# A nanobody interface with the Pseudomonas syringae beta-1,3-glucan biosynthesis protein

The target is the beta-1,3-glucan biosynthesis protein of Pseudomonas syringae: MKEASAFCKSAMPGAIKEVYANQYWVPFAHDYGGNYLGVDLDPEQRGTSGQVINFGRDEDERFVLALSMEAFVEWLVCQLESGNALIRDEDDGGRSLNIREPESYNFLDSLPVLFASQRDLPGDPA

The starting nanobody, numbered sequentially along its chain, is: QVQLQESGGGLVQPGGSLRLSCAASGTTEPLPVMGWYRQAPGKERELVASILLDLMTFYAESVEGRFTISRDNVKNTLYLQMNSLKPEDTAMYYCRDFMSRSWGQGTQVTVSS

The predicted pose of the binder on its target:
Amino acid sequence: MKEASAFCKSAMPGAIKEVYANQYWVPFAHDYGGNYLGVDLDPEQRGTSGQVINFGRDEDERFVLALSMEAFVEWLVCQLESGNALIRDEDDGGRSLNIREPESYNFLDSLPVLFASQRDLPGDPA
Amino acid sequence: QVQLQESGGGLVQPGGSLRLSCAASGTTEPLPVMGWYRQAPGKERELVASILLDLMTFYAESVEGRFTISRDNVKNTLYLQMNSLKPEDTAMYYCRDFMSRSWGQGTQVTVSS
């Protein structure tokens, strides 16, 4: 219990509560393996209510992806427009979102590279 | 030129349901990112739900658990299933294609007893 929360870290210092789970994180997307994107309605003191974060079973490091759901969707559109995000067709009609940069094959695994600059404190744009 | 046409709005009592449709034309390819916005009188237009193909769905907190966005890629049609409607859901609902930044003309949803 106490030791489990030591592995859940906010990459942007002071933005996301460093707990395994929070009832005020409202998921809106998942990888079907217990990992999610969601809206954070209970941020830490430097965070923004409504910020978009990753969390879940395998998401030890948590990132602020956007300050709102709409900002996140607009960011995704920019990645698709630039060719940095690619949609790959899967068998059985499914699809996956993959990032061309970095070396990750899926979106959740690319977050530590895409959002690395927020590890630097605070208010500094990347 | 992407053109969007919404339908399915109407007058409904609190607790009722409606399904909105948005037919897309002017393109032969699927529209990767689409969504629904709404605008109540005297308020700014707000994102209600969006969908990236059939991969990810996004919902405003105010509609989470009550609304479901979906799409039919063959018909190039976007849907919004609205359940457990409340008076505060009363608004003009707009379909948007994010890549072309196109909007439909809107369909009115009115929830009142």
């Amino acid at each position: 219990m106490k030791e489990a929360s030591a592995f859940c870290k906010s990459a942007m210092p002071g933005a996301i509560k460093e707990v395994y789970a929070n009832q005020y994180w409202v998921p809106f997307a998942h990888d079907y393996g217990g990992n999610y994107l969601g809206v954070d309605l209970d941020p830490e003191q430097r965070g923004t209510s409504g910020q978009v974060i990753n969390f879940g079973r395998d998401e030890d490091e948590r990132f602020v992806l956007a300050l709102s759901m709409e900002a996140f969707v607009e960011w995704l559109v920019c990645q698709l427009e630039s060719g940095n995000a690619l949609i790959r067709d899967e068998d059985d009609g499914g699809r996956s979102l993959n990032i061309r940069e970095p070396e990750s094959y899926n979106f959740l695994d690319s977050l530590p590279v895409l959002f690395a600059s927020q590890r630097d404190l605070p208010g500094d744009p990347a | 030129q992407v053109q969007l046409q919404e339908s399915g709005g109407g007058l409904v009592q609190p607790g009722g349901s409606l399904r909105l449709s948005c037919a897309a034309s002017g393109t032969t390819e699927p529209l990767p990112v689409m969504g629904w916005y709404r605008q109540a009188p005297g308020k700014e237009r707000e994102l209600v739900a969006s969908i990236l193909l059939d991969l990810m769905t996004f919902y405003a907190e105010s509609v989470e658990g009550r609304f479901t966005i979906s799409r039919d890629n063959v018909k190039n049609t976007l849907y919004l299933q609205m359940n457990s409607l409340k008076p505060e859901d009363t608004a003009m609902y707009y379909c948007r294609d994010f890549m072309s930044r196109s909007w439909g003309q809107g369909t009115q949803v009115t929830v009142s007893s």

All structures and effects on binding described here are computed, not measured.

## The CDR2 face

The first mutant, L52F+F58W, enlarges two side chains in the binder's CDR2. L52 rests against target L97, and F58 against target F28, M69, F72 and V73. Predicted affinity rises, and this becomes the best design so far. F52 reaches target L76 and I87 as well as L97, while W58 keeps F28 and M69. Binder M56 gains target F28 and F72, and binder T57 forms a backbone hydrogen bond with F28. The larger rings probably cover this hydrophobic surface more fully, although neither swap can be credited alone.

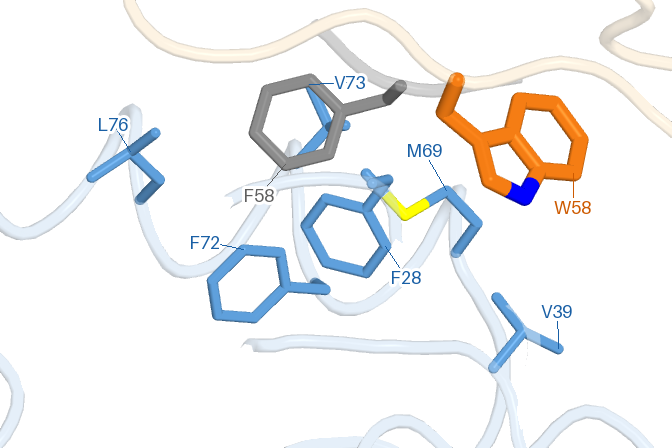
F58W beside target F28, M69, F72 and V73, with the old side chain gray, the new one orange and target residues blue. These views use one predicted model apiece and draw its polar contacts as dashes; some don't hold up in repeat predictions, and the text doesn't count them.

Building on that design, F52W+T57V alters the ring touching target L76, I87 and L97 and the threonine bonded to target F28. Computed binding goes down. W52 lies instead against target M69, F72, V73 and L76, and V57 only grazes F28, without the hydrogen bond. Tryptophan may be too large for the phenylalanine's niche, though the lost bond could also matter.

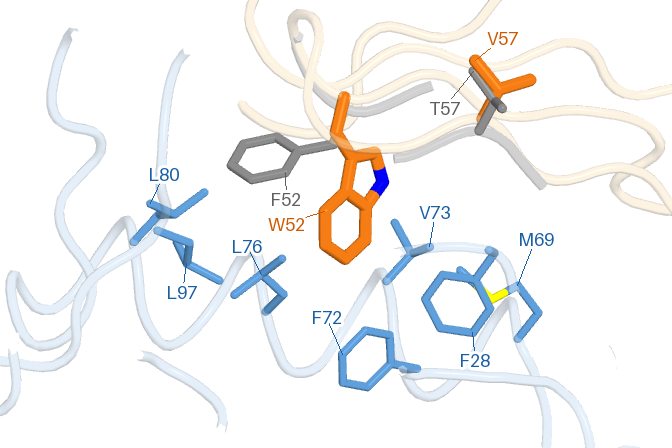
F52W+T57V with target F28, M69, F72, V73 and L76.

In L55S+W58M, the binder gives up a leucine lying on target R95 and S96 and the tryptophan on target F28 and M69. Predicted affinity is lower. M58 covers target F28, M69, F72 and V73, but S55 finds no lasting partner, the T57 hydrogen bond disappears, and binder R71 approaches the like charge of target R95. Serine is plausibly too short and polar to replace the leucine.

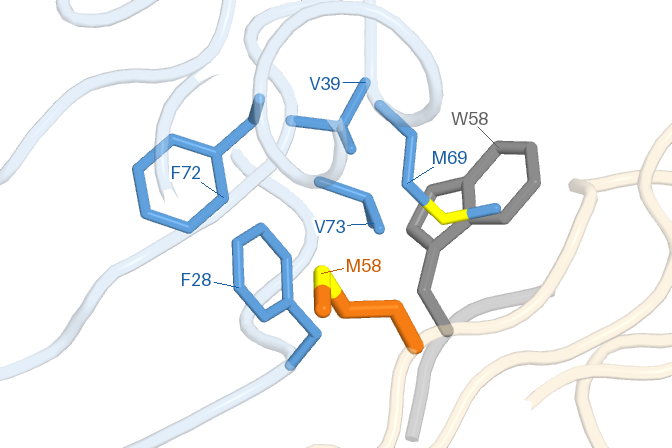
W58M among target F28, V39, M69, F72 and V73.

## CDR3 alongside CDR2

F52L+R101K restores leucine at the position touching target L76, I87 and L97, and exchanges the CDR3 arginine that forms a salt bridge with target E81. Predicted affinity decreases. K101 preserves the bridge, whereas L52 merely brushes target L76, L80 and I87. Since the charge pair survives, the smaller side chain at 52 is the likelier cause.

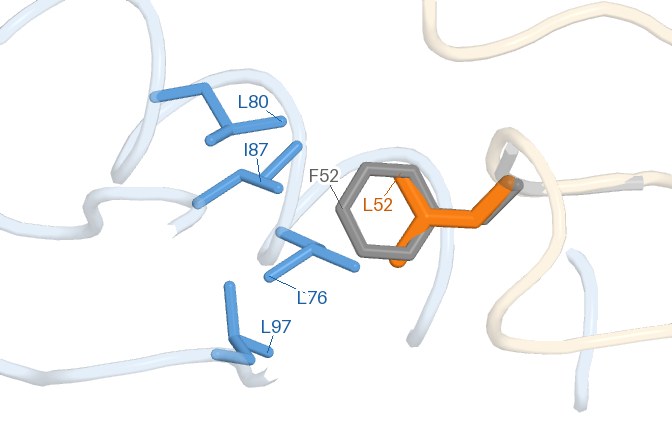
F52L near target L76, L80, I87 and L97.

The next mutant, W58M+R101N, replaces the ring on target F28 and M69 together with the arginine paired with target E81. Predicted affinity falls sharply, and the binder can no longer be placed reliably. W58M was compatible with a defined complex when paired with L55S, so suspicion falls on the neutral asparagine, which cannot form a salt bridge.

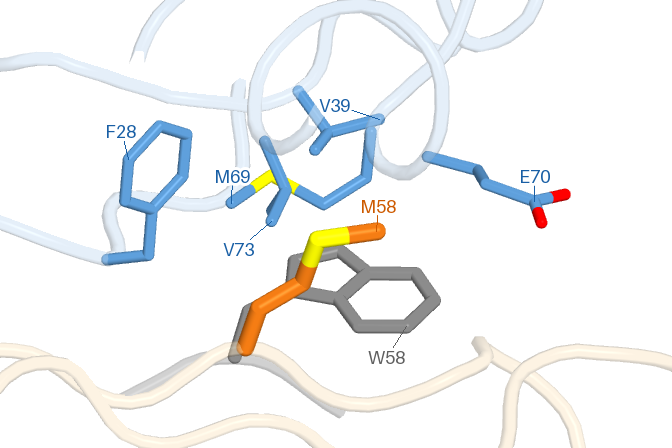
W58M laid onto the earlier design's pose, with target F28, M69 and V73.

L55F+F98D changes the leucine on target R95 and S96 and the CDR3 phenylalanine on target V73. Computed binding goes down steeply. No dependable arrangement of the complex emerges. Burying an aspartate against a valine, near the target's acidic E70 and E74, would probably be costly, but a contribution from F55 cannot be excluded.

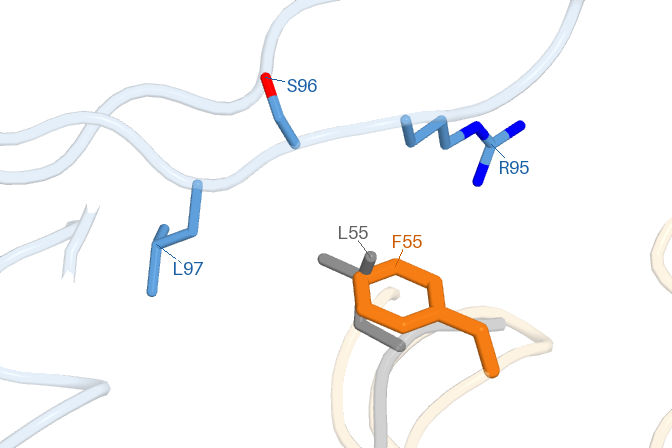
L55F superposed on the earlier pose, beside target R95, S96 and L97.

S50N+F98L pairs a different swap of the ring on target V73 with one at binder S50, which lightly touches target M69 and V73. The result is lower predicted affinity. Both new residues meet V73, and L98 also reaches target V77, yet the binder's framework residue Y37 loses its hydrogen bond and packing with target E70. The new contacts may come at the price of a shift that disturbs this polar anchor.

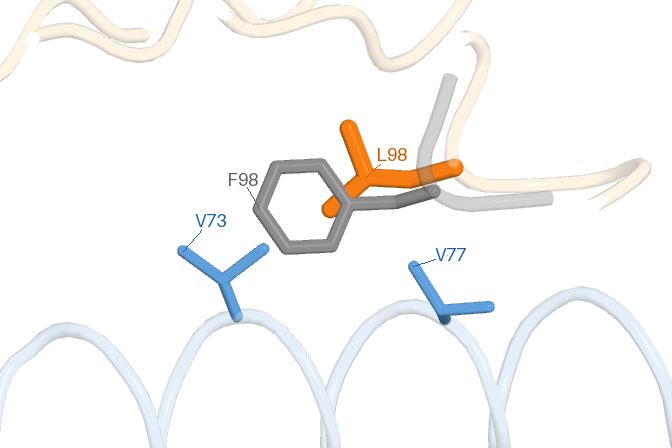
F98L with target V73 and V77.

With W58F+M99L, the residue on target F28 and M69 reverts to phenylalanine, and leucine replaces the methionine on target V77 and L80. Predicted affinity is much lower, and the binder's position is uncertain. The starting design forms a defined complex with F58, which suggests that branched leucine fits the target helix less well than flexible methionine, perhaps compounding the loss of tryptophan.

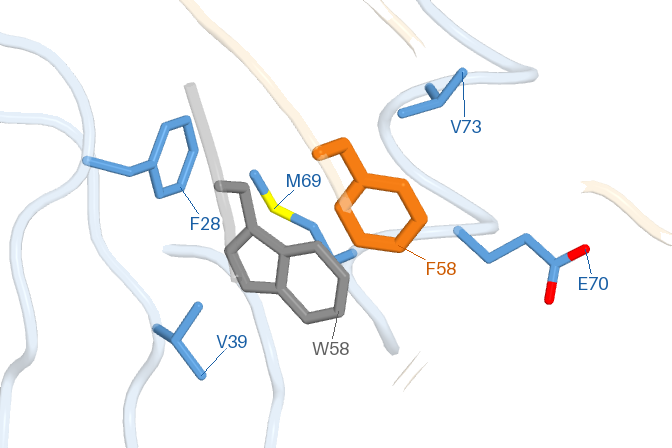
W58F near target F28, V39, M69 and V73.

## Where CDR1 meets CDR2

P32L+D54S concerns two peripheral binder residues: P32 in CDR1 skims target I87, and D54 skims target R95. There is a large decrease in predicted affinity. L32 makes no persistent contact and S54 stays marginal, while binder M56 leaves target F72 and the T57 hydrogen bond is lost. These changes hardly explain the size of the effect; proline and aspartate may help to shape their loops.

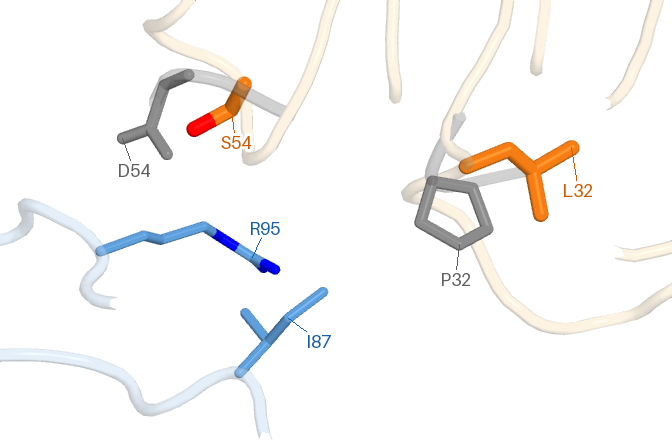
P32L+D54S with target I87 and R95.

V33M+M56W lengthens the valine on target V77 and puts a ring in place of the methionine on target F28, A29 and F72. Computed binding goes up, and both swaps join L52F+F58W in the best design so far. M33 spans target V73, L76 and V77, and W56 lies on target F28, A29 and M69. Either or both may help by burying more of the nonpolar helix face and adjacent strand.

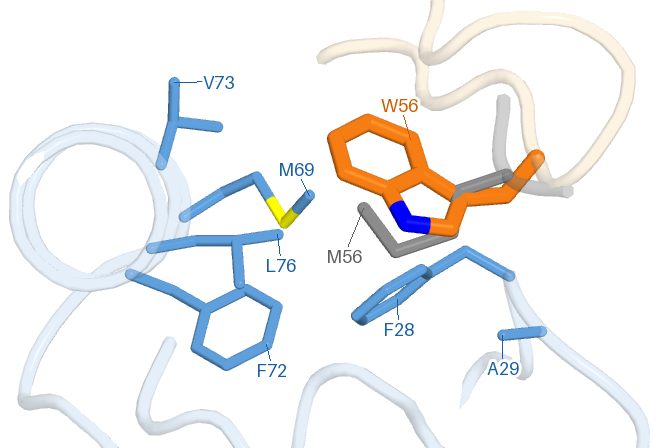
M56W among target F28, A29, M69 and F72.

## The loops over the target helix and strands

From this new background, L53G+T57P removes the side chain on target I87 and R95 and introduces proline at T57, now only in light contact with target F28. Predicted affinity falls a long way, leaving no trustworthy model of the complex. Glycine offers no side chain to pack and loosens the backbone, while proline restricts it and lacks an amide hydrogen, so either could disrupt CDR2.

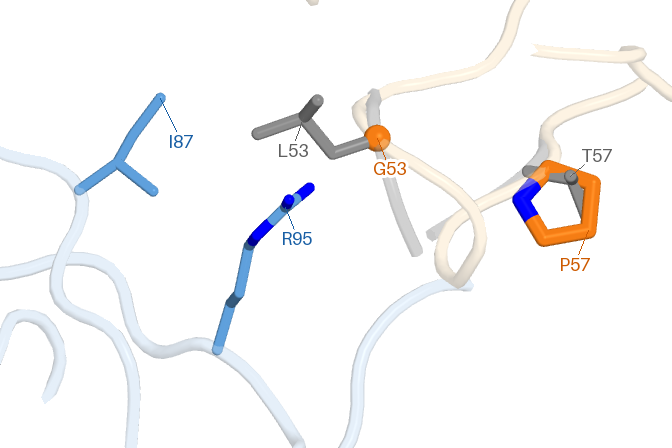
L53G+T57P placed on the earlier pose, with target I87 and R95.

S50T+F98K revisits the serine at the edge of target M69 and V73 and the phenylalanine resting on V73. Predicted affinity is far lower. The binder has no well-defined placement, as with F98D. That both charges fare badly suggests that position 98 needs a nonpolar side chain, although each came with a second swap.

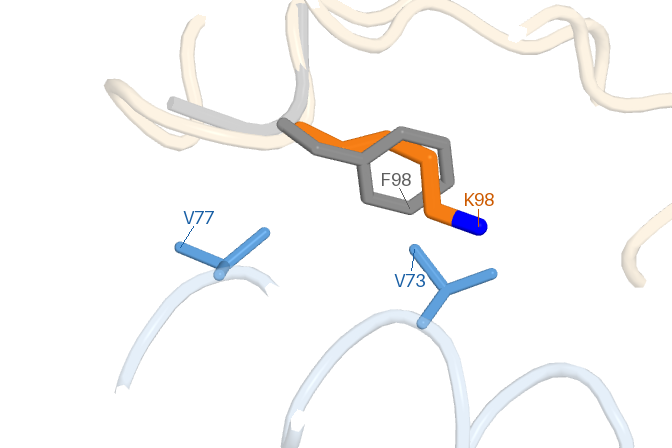
F98K overlaid on the earlier pose, next to target V73 and V77.

Two binder phenylalanines change in F52K+F98Y: one now sits among target L76, L80, I87 and L97, and the other on target V73. Computed binding goes down markedly, and the contacts cannot be assigned with confidence. A lysine charge in a wholly aliphatic niche is the more obvious liability, leaving the effect of the tyrosine hydroxyl unresolved.

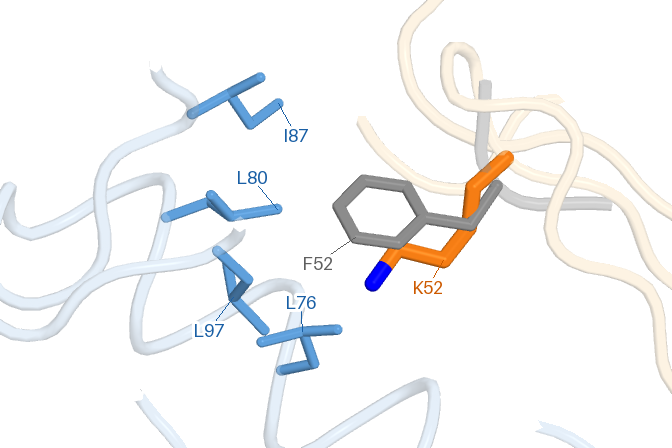
F52K laid onto the earlier pose, among target L76, L80, I87 and L97.

S50N+L55H exchanges the serine near target M69 and V73 and the leucine on target R95 and S96. Predicted affinity decreases greatly. N50 forms a hydrogen bond to the backbone of target P27 and touches F28, but H55 retains only R95. Binder M33 also loses target V77, and binder F52 loses target I87. The added hydrogen bond apparently fails to offset poorer hydrophobic packing.

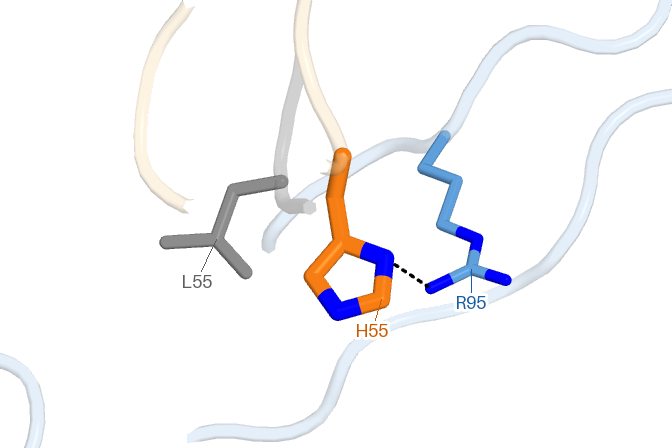
L55H beside target R95, with the old binder laid onto the new pose.

L53G+F98L trims both the leucine on target I87 and R95 and the ring on target V73. A steep fall in predicted affinity follows, with no reliable binding geometry. F98L still allowed a defined complex alongside S50N, whereas neither mutant containing G53 gives one, which points to a need for a side chain at 53.

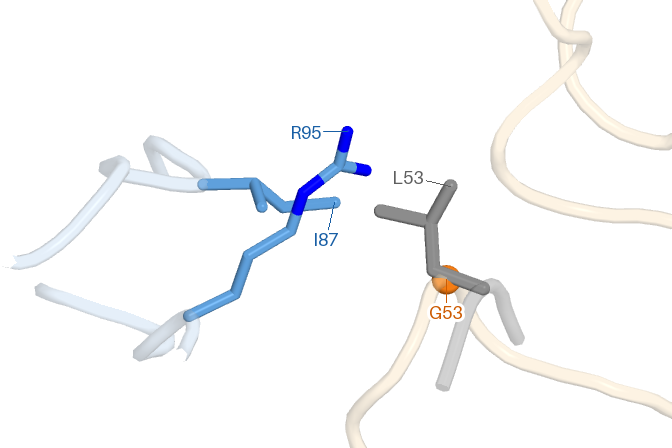
L53G with target I87 and R95.

M33V+L53F returns the methionine on target V73, L76 and V77 to valine, and makes the leucine on target I87 and R95 aromatic. Predicted affinity increases, and both swaps are kept. V33 only brushes the helix, while F53 settles on target L80 and I87. Binder W56 gains target F72 and L76, and binder E61 meets target L41, although binder F52 releases I87 and L97 and binder M99 releases L80. The CDR2 rings seem to share out the surface more favorably, possibly using room left by the smaller V33.

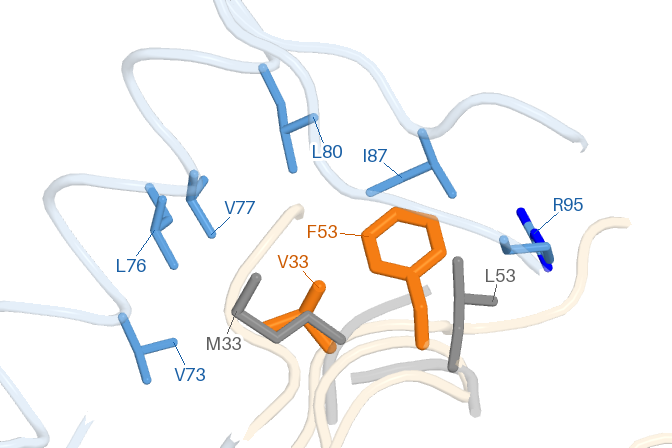
M33V+L53F with target V73, L76, V77, L80, I87 and R95.

## The interface as a whole

This last mutant is the best design overall. It differs from the start by L52F+L53F+M56W+F58W, with much higher predicted affinity and a confidently modelled interface.

Its sequence is: QVQLQESGGGLVQPGGSLRLSCAASGTTEPLPVMGWYRQAPGKERELVASIFFDLWTWYAESVEGRFTISRDNVKNTLYLQMNSLKPEDTAMYYCRDFMSRSWGQGTQVTVSS

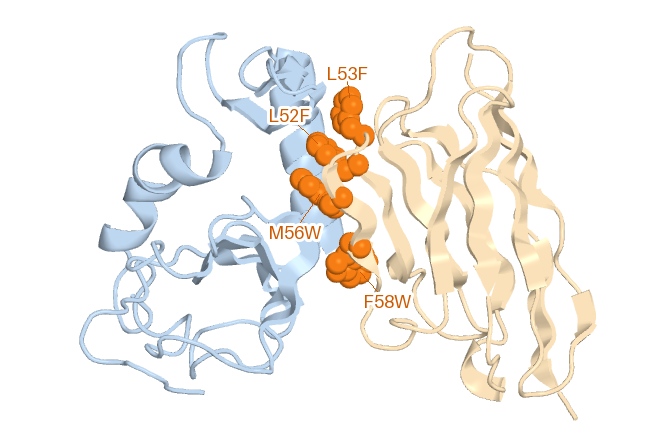
The final complex, with the target pale blue, the binder pale orange and side chains that differ from the start as orange spheres.

The predictions favor an aromatic CDR2 spread over the target's hydrophobic helix face and neighboring strands. Phenylalanines at binder positions 52 and 53 together cover target L76, L80 and I87, while tryptophans at 56 and 58 share target F28 and M69. Nonpolar residues complete the patch, with binder L55 along target R95, S96 and L97, binder F98 on target V73, and binder M99 on target V77.

Around this core, the models favor complementary polar groups. Binder Y37 donates a hydrogen bond to target E70, and salt bridges join binder R96 to target E70 and E74, binder R101 to target E81, and binder D54 to target R95.

The predictions disfavor charge at binder positions 52 and 98, leucine or tryptophan at 52, polar residues at 55, and loss of the positive charge at 101. They also argue against enlarging S50, placing leucine at 98 or 99, and swaps likely to reshape the loops, such as L53G, T57P and P32L+D54S. Because every mutant carries two swaps, each of these single-position preferences remains an inference.